# Shaping a nanobody against EspG

A loop tryptophan offers its broad aromatic face at this site on ESX secretion-associated protein EspG from Nocardia. Every structure and outcome here is computed, and none has been tested by experiment.

Target sequence: MNRTWRFTDIEFFVLWDSLREGPLPPPLVFTSRTPLHDDFVRELVETQDALRSRVDSSFDEVLEVLLHPDIKIVVDGWDGADADDPKRCVRQYAARRGDRGYVVTQLPGETIWHSGGFVITETEAIALADAVVAALPEAEPGRQSGIVLADADGGDELDYSYGRSAVADSFEESAPGRAARFLRAPAVTIGTIAVVQGWSRFGPRGIVRREIGWRDIEDDGRYAIAPDTSSAVVGVTPDRLRTMINTEIAVVVGAIKDERI

Starting nanobody: QWQLVESGGGLVQAGGSLRLSCTASGFIYFFHLSGWYRQTAGNEREWVAFIDVDGDTNYADSVEGRFTISRDNAKNTVYLQMNSLKPEDTAVYYCAAALGSRGRLRRPRYWGQGTPVTVSS

That tryptophan is target Trp113. Numbering runs sequentially along each chain and follows no antibody scheme. All substitutions are in the binder, and each trial is compared with the parent sequence, the best design so far.

## CDR1 and the neighboring loops

What does Ile28Thr/Phe30Gly do? Binder Ile28 rests against target His37 and Phe40, while binder Phe30 grazes target Phe30 and Thr31.

Result: The pair is computed to be unfavorable and is dropped. No reliable pose emerges. Lost hydrophobic surface is a possible cause.

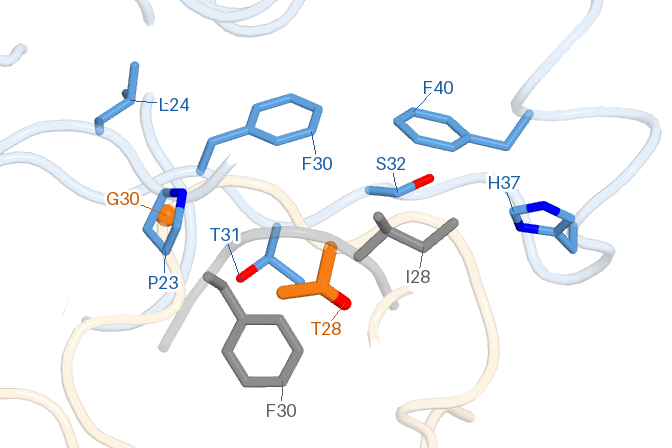
Ile28Thr/Phe30Gly near target Thr31, His37 and Phe40, with old side chains gray, new ones orange and target residues blue. Only one of the repeated predictions is pictured each time, with dashes for its possible hydrogen bonds; some don't hold up in repeat predictions, and the text doesn't count them.

What if the pair is Ile28Thr/Ser101Gly? Binder Ile28 meets target His37 and Phe40, and Ser101, in CDR3, hydrogen-bonds to target Asp76 through backbone and side chain.

Result: This trial scores far below the parent sequence. Its placement is uncertain, but glycine removes a bonding hydroxyl and may loosen the loop.

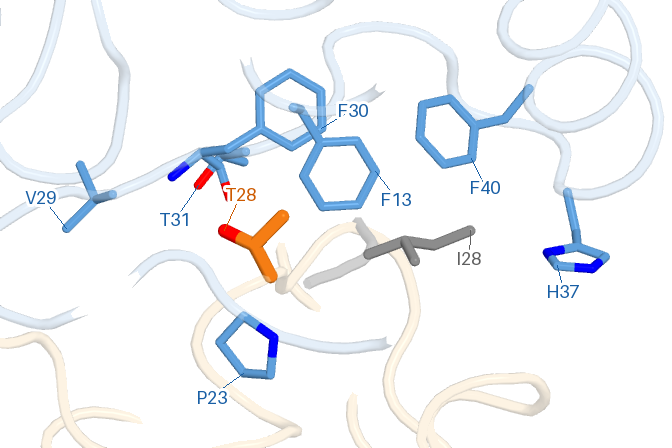
Ile28Thr near target Thr31, His37 and Phe40.

How does His32Asp/Asp56Glu fare? Binder His32 lies against target Pro26 and Pro27 and hydrogen-bonds to the target's Leu28 backbone. In CDR2, Asp56 touches target Pro204.

Result: The calculation disfavors it and yields no dependable pose. A carboxylate may suit the proline surface less than a histidine ring does, though neither substitution is tested alone.

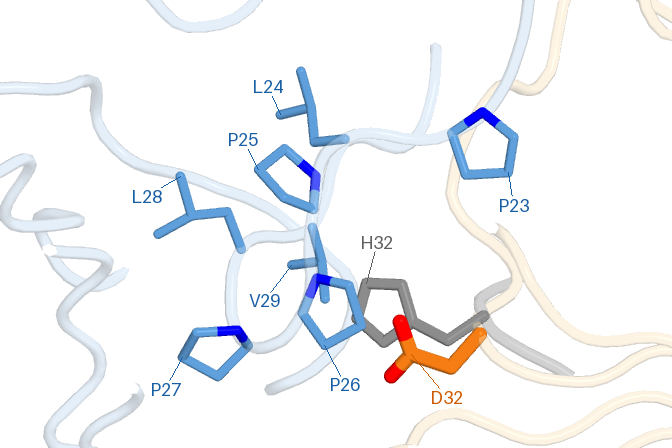
His32Asp beside target Pro26, Pro27 and Leu28.

What about Ile28Trp/Asp56Asn? It enlarges the side chain on target His37 and Phe40 and neutralizes the one on target Pro204.

Result: It is strongly disfavored, so the starting design remains the parent sequence. The binder cannot be placed confidently, leaving crowding by tryptophan only a guess.

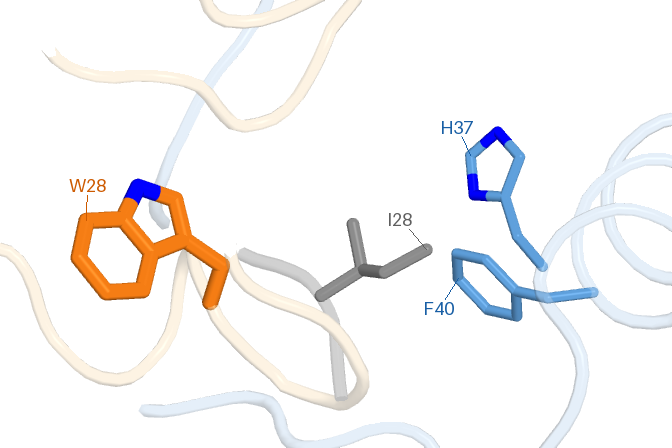
Ile28Trp beside target His37 and Phe40.

## Around target Asp84 and Trp113

What follows from Phe30Gly/Pro108Lys? Binder Phe30 brushes target Phe30 and Thr31, and Pro108, in CDR3, has no lasting target contact.

Result: The pair is computed to be favorable and becomes the parent sequence. Lys108 forms a salt bridge with target Asp84, while Gly30 skims target Val29 and Phe30. The pose shifts: binder Ile28 and Phe31 meet target Trp113, binder Leu99 reaches target Ile112, and binder Ser101 loses its bonds to target Asp76. The charge pair and new packing plausibly outweigh that loss.

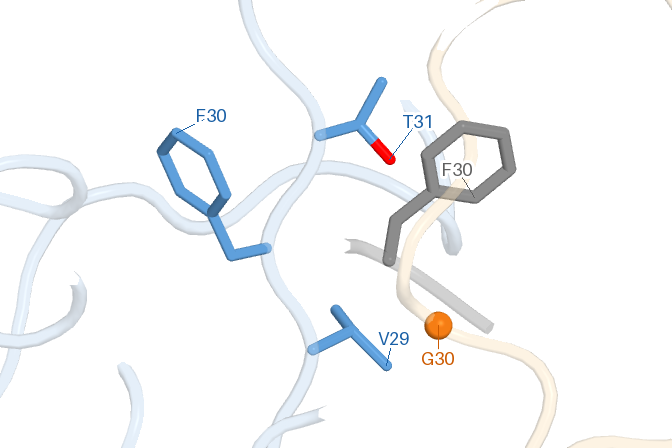
Phe30Gly near target Val29, Phe30 and Thr31.

How does this pose respond to Ile28Thr/Arg104Ser? Binder Ile28 now leans on target Trp113. Binder Arg104 touches target Asp153, and its backbone hydrogen-bonds to target Glu211.

Result: The variant scores far below the parent sequence. In a shifted pose, Thr28 hydrogen-bonds to target Thr31, Ser104 only grazes target Thr192 and Glu211, and binder Arg102 loses its backbone bond to target Arg209. The new hydrogen bond apparently cannot repay these losses.

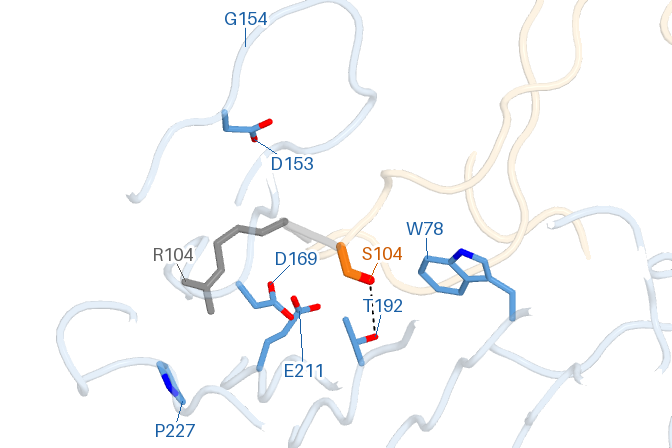
Arg104Ser near target Asp153, Thr192 and Glu211.

What does Ile28Thr/Ser101Gly do in this background? Binder Ile28 sits on target Trp113, while binder Ser101 makes only glancing contacts, including target Pro26 and Asp76.

Result: The calculation strongly disfavors it, and it is dropped. No trustworthy pose is available, but weaker packing on the tryptophan or a looser CDR3 could contribute.

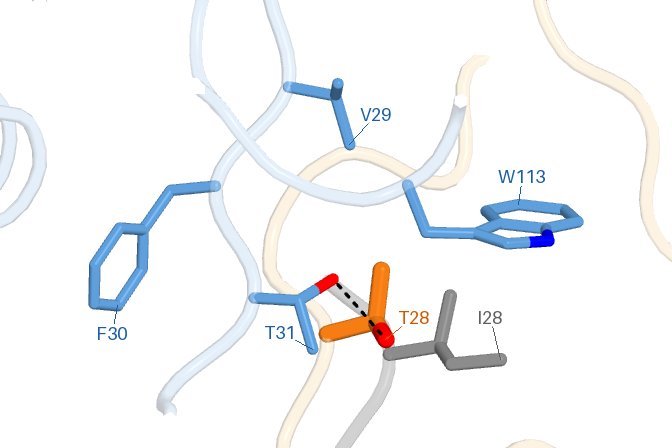
Ile28Thr near target Thr31 and Trp113.

## CDR3 and the target's strands

What happens with Leu105Phe? Binder Leu105 rests on Thr192 in a target strand.

Result: This substitution is favored by the calculation and carried forward. Phe105 nestles against target Leu149, Ile190, Gly213, Trp214, Arg215 and Ile225. Binder Arg104 gains hydrogen bonds to target Ser231 and the Ala150 backbone, while binder Arg107 loses its bond to the target's Gly77 backbone. The larger ring probably covers this largely nonpolar patch more fully.

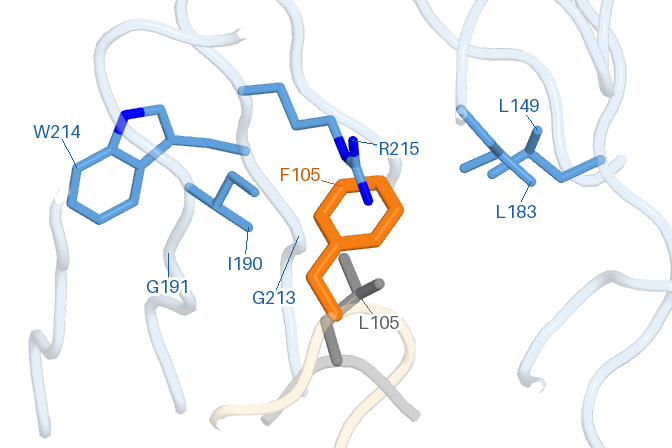
Leu105Phe among target Leu149, Ile190, Gly213 and Trp214.

And Phe105Leu/Arg107Lys? Binder Phe105 occupies the patch just described. Binder Arg107 forms a salt bridge with target Asp76 and lies against target Trp78, close to the like-charged target Arg91.

Result: The pair is computed to be highly unfavorable, so Phe105 and Arg107 stay. The pose moves, leaving Leu105 without a steady partner. Lys107 keeps target Trp78 but pairs with target Glu157 instead. Losing the ring likely hurts, and losing the Asp76 bridge may add to the cost.

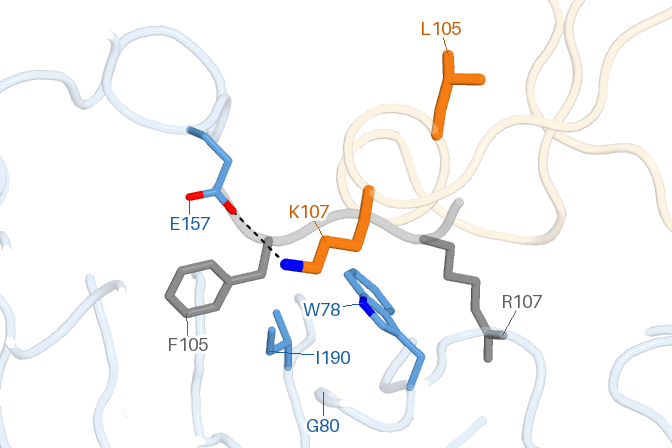
Phe105Leu/Arg107Lys near target Trp78, Glu157 and Ile190.

## The proline-rich loop and nearby surfaces

What is the effect of Val53Ile/Leu99Asn? In CDR2, Val53 touches target Pro23 and Pro26. In CDR3, Leu99 lies among target Val29, Ile112 and Trp113.

Result: It scores far below the parent sequence, with no reliable pose. A polar amide probably suits leucine's hydrophobic surroundings poorly, although the bulkier Ile53 may also matter.

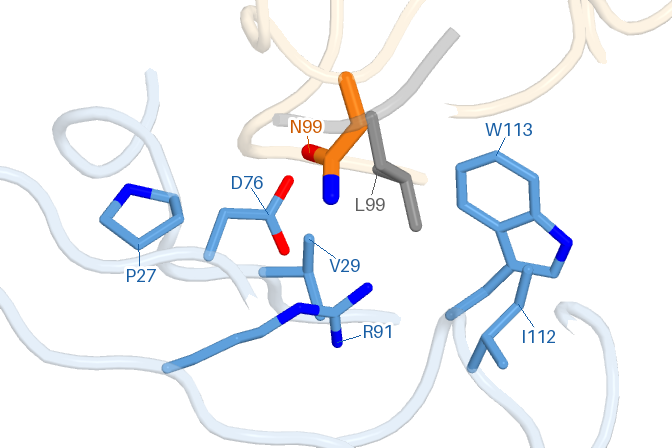
Leu99Asn near target Val29, Ile112 and Trp113.

What does Ser101Tyr change? The binder's serine lightly touches target Pro26, Val74, Asp76, Thr192 and Arg209.

Result: It scores about level with the parent sequence and is not adopted. Tyr101 presses against target Pro26 and Arg209 and hydrogen-bonds to target Lys72, but binder Arg102 loses its backbone bond to target Arg209. Gain and loss seem to cancel.

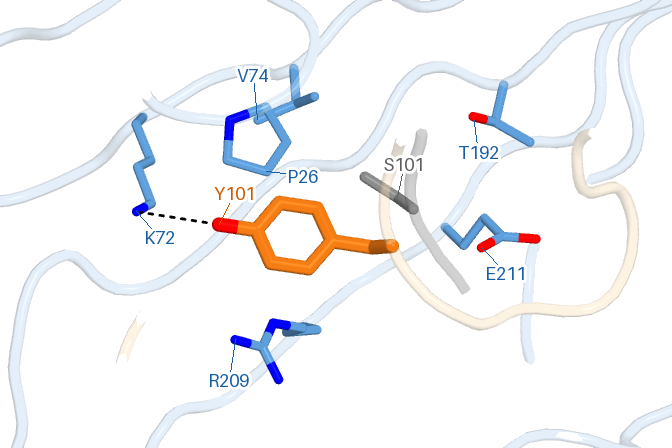
Ser101Tyr near target Pro26, Lys72 and Arg209.

How does Gly35Gln/Leu99Trp compare? Binder Gly35 has no regular target contact, whereas binder Leu99 meets target Val29, Ile112 and Trp113.

Result: The pair is strongly disfavored and discarded. Trp99 contacts target Arg91 and Trp113, and Gln35 finds no steady target partner. As the pose shifts, binder His32 loses target Pro27 and its bond to the Leu28 backbone. Added bulk at either position may displace the binder.

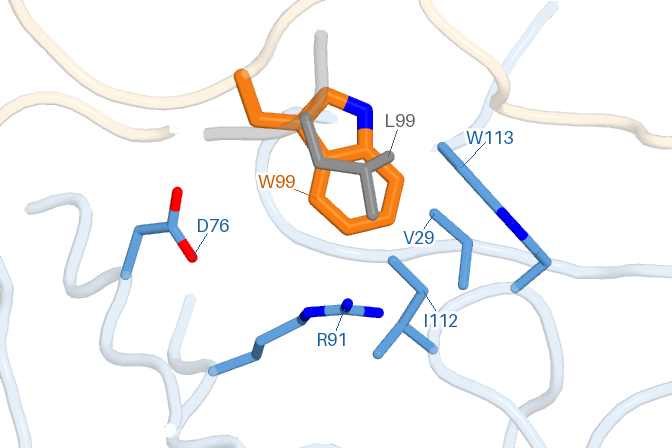
Leu99Trp near target Arg91, Ile112 and Trp113.

## Polar contacts across the site

What does Lys108Thr do? Binder Lys108 makes the salt bridge with target Asp84.

Result: The calculation finds it highly unfavorable, and lysine stays. The pose becomes uncertain. Threonine is short and uncharged, so this lone substitution suggests that the bridge matters.

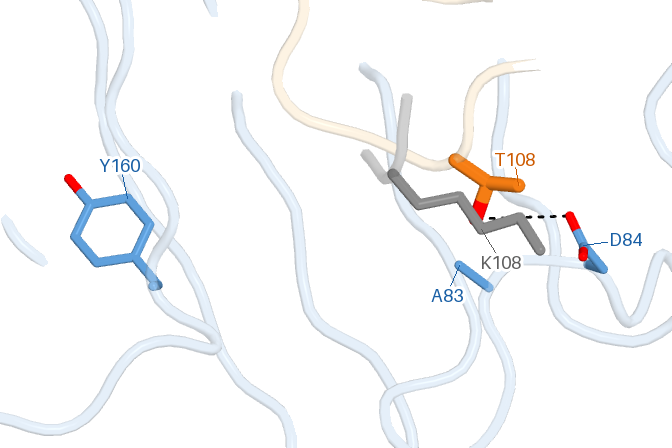
Lys108Thr near target Ala83, Asp84 and Tyr160.

What comes of Gly103Ser/Phe105Tyr? The backbone of binder Gly103 hydrogen-bonds to target Glu211, and binder Phe105 covers the patch around target Ile190 and Ile225.

Result: This variant scores above the parent sequence and replaces it. Ser103 hydrogen-bonds to target Glu211, and Tyr105 lies against target Thr192, Glu211, Gly213 and Ile225. Binder Arg104 loses its bond to target Ala150. Hydroxyl groups may suit this partly polar surface, but neither substitution can be credited separately.

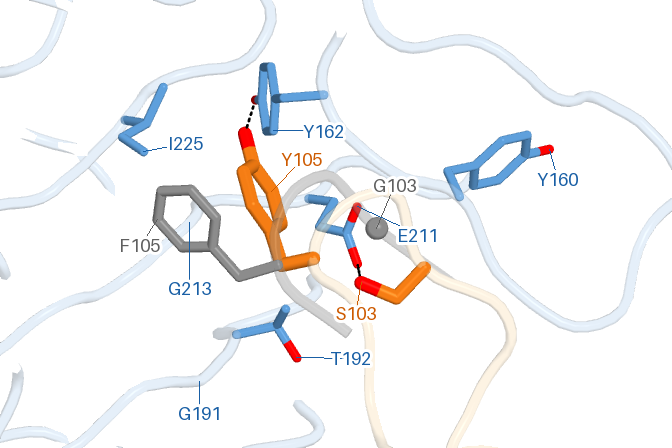
Gly103Ser/Phe105Tyr near target Thr192, Glu211 and Ile225.

How does Ile28Thr/Ser101Gly behave alongside this CDR3? Binder Ile28 still meets target Trp113, and binder Ser101 brushes target Pro26, Val74 and Arg209.

Result: It is computed to be unfavorable and is not kept. Thr28 hydrogen-bonds to target Thr31, and Gly101 just grazes target Pro26. New bonds form to target Ser32 and Glu21, but binder Asp54 loses its salt bridge with target Arg20. That loss and the missing tryptophan contact may outweigh the gains.

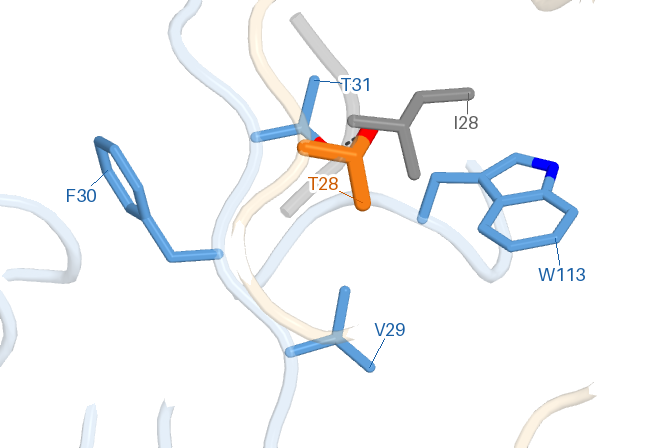
Ile28Thr beside target Val29, Thr31 and Trp113.

## The whole interface

The best design carries Phe30Gly/Gly103Ser/Leu105Tyr/Pro108Lys. It scores far above the start, and its interface is predicted with moderate confidence.

Final sequence: QWQLVESGGGLVQAGGSLRLSCTASGFIYGFHLSGWYRQTAGNEREWVAFIDVDGDTNYADSVEGRFTISRDNAKNTVYLQMNSLKPEDTAVYYCAAALGSRSRYRRKRYWGQGTPVTVSS

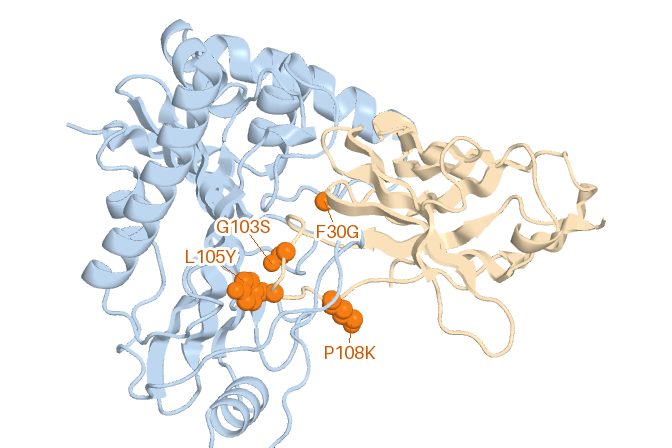
The final complex, with the target pale blue, the binder pale orange and side chains that differ from the start as orange spheres.

The predictions favor an aromatic ring at binder position 105, against the target's strands, and lysine at 108, facing target Asp84. Single substitutions support both. Paired substitutions suggest, less firmly, keeping the binder's aliphatic Ile28 and Leu99 on target Trp113, His32 on the target's prolines, Ser103 and Arg104 at target Glu211, and Arg107 at target Asp76.

Binder position 101 accepts tyrosine without predicted gain. The calculation disfavors threonine at 108 and every tested combination containing threonine or tryptophan at 28, asparagine or tryptophan at 99, or glycine at 101. For predicted binding, avoid trading established hydrophobic packing or salt bridges for new hydrogen bonds.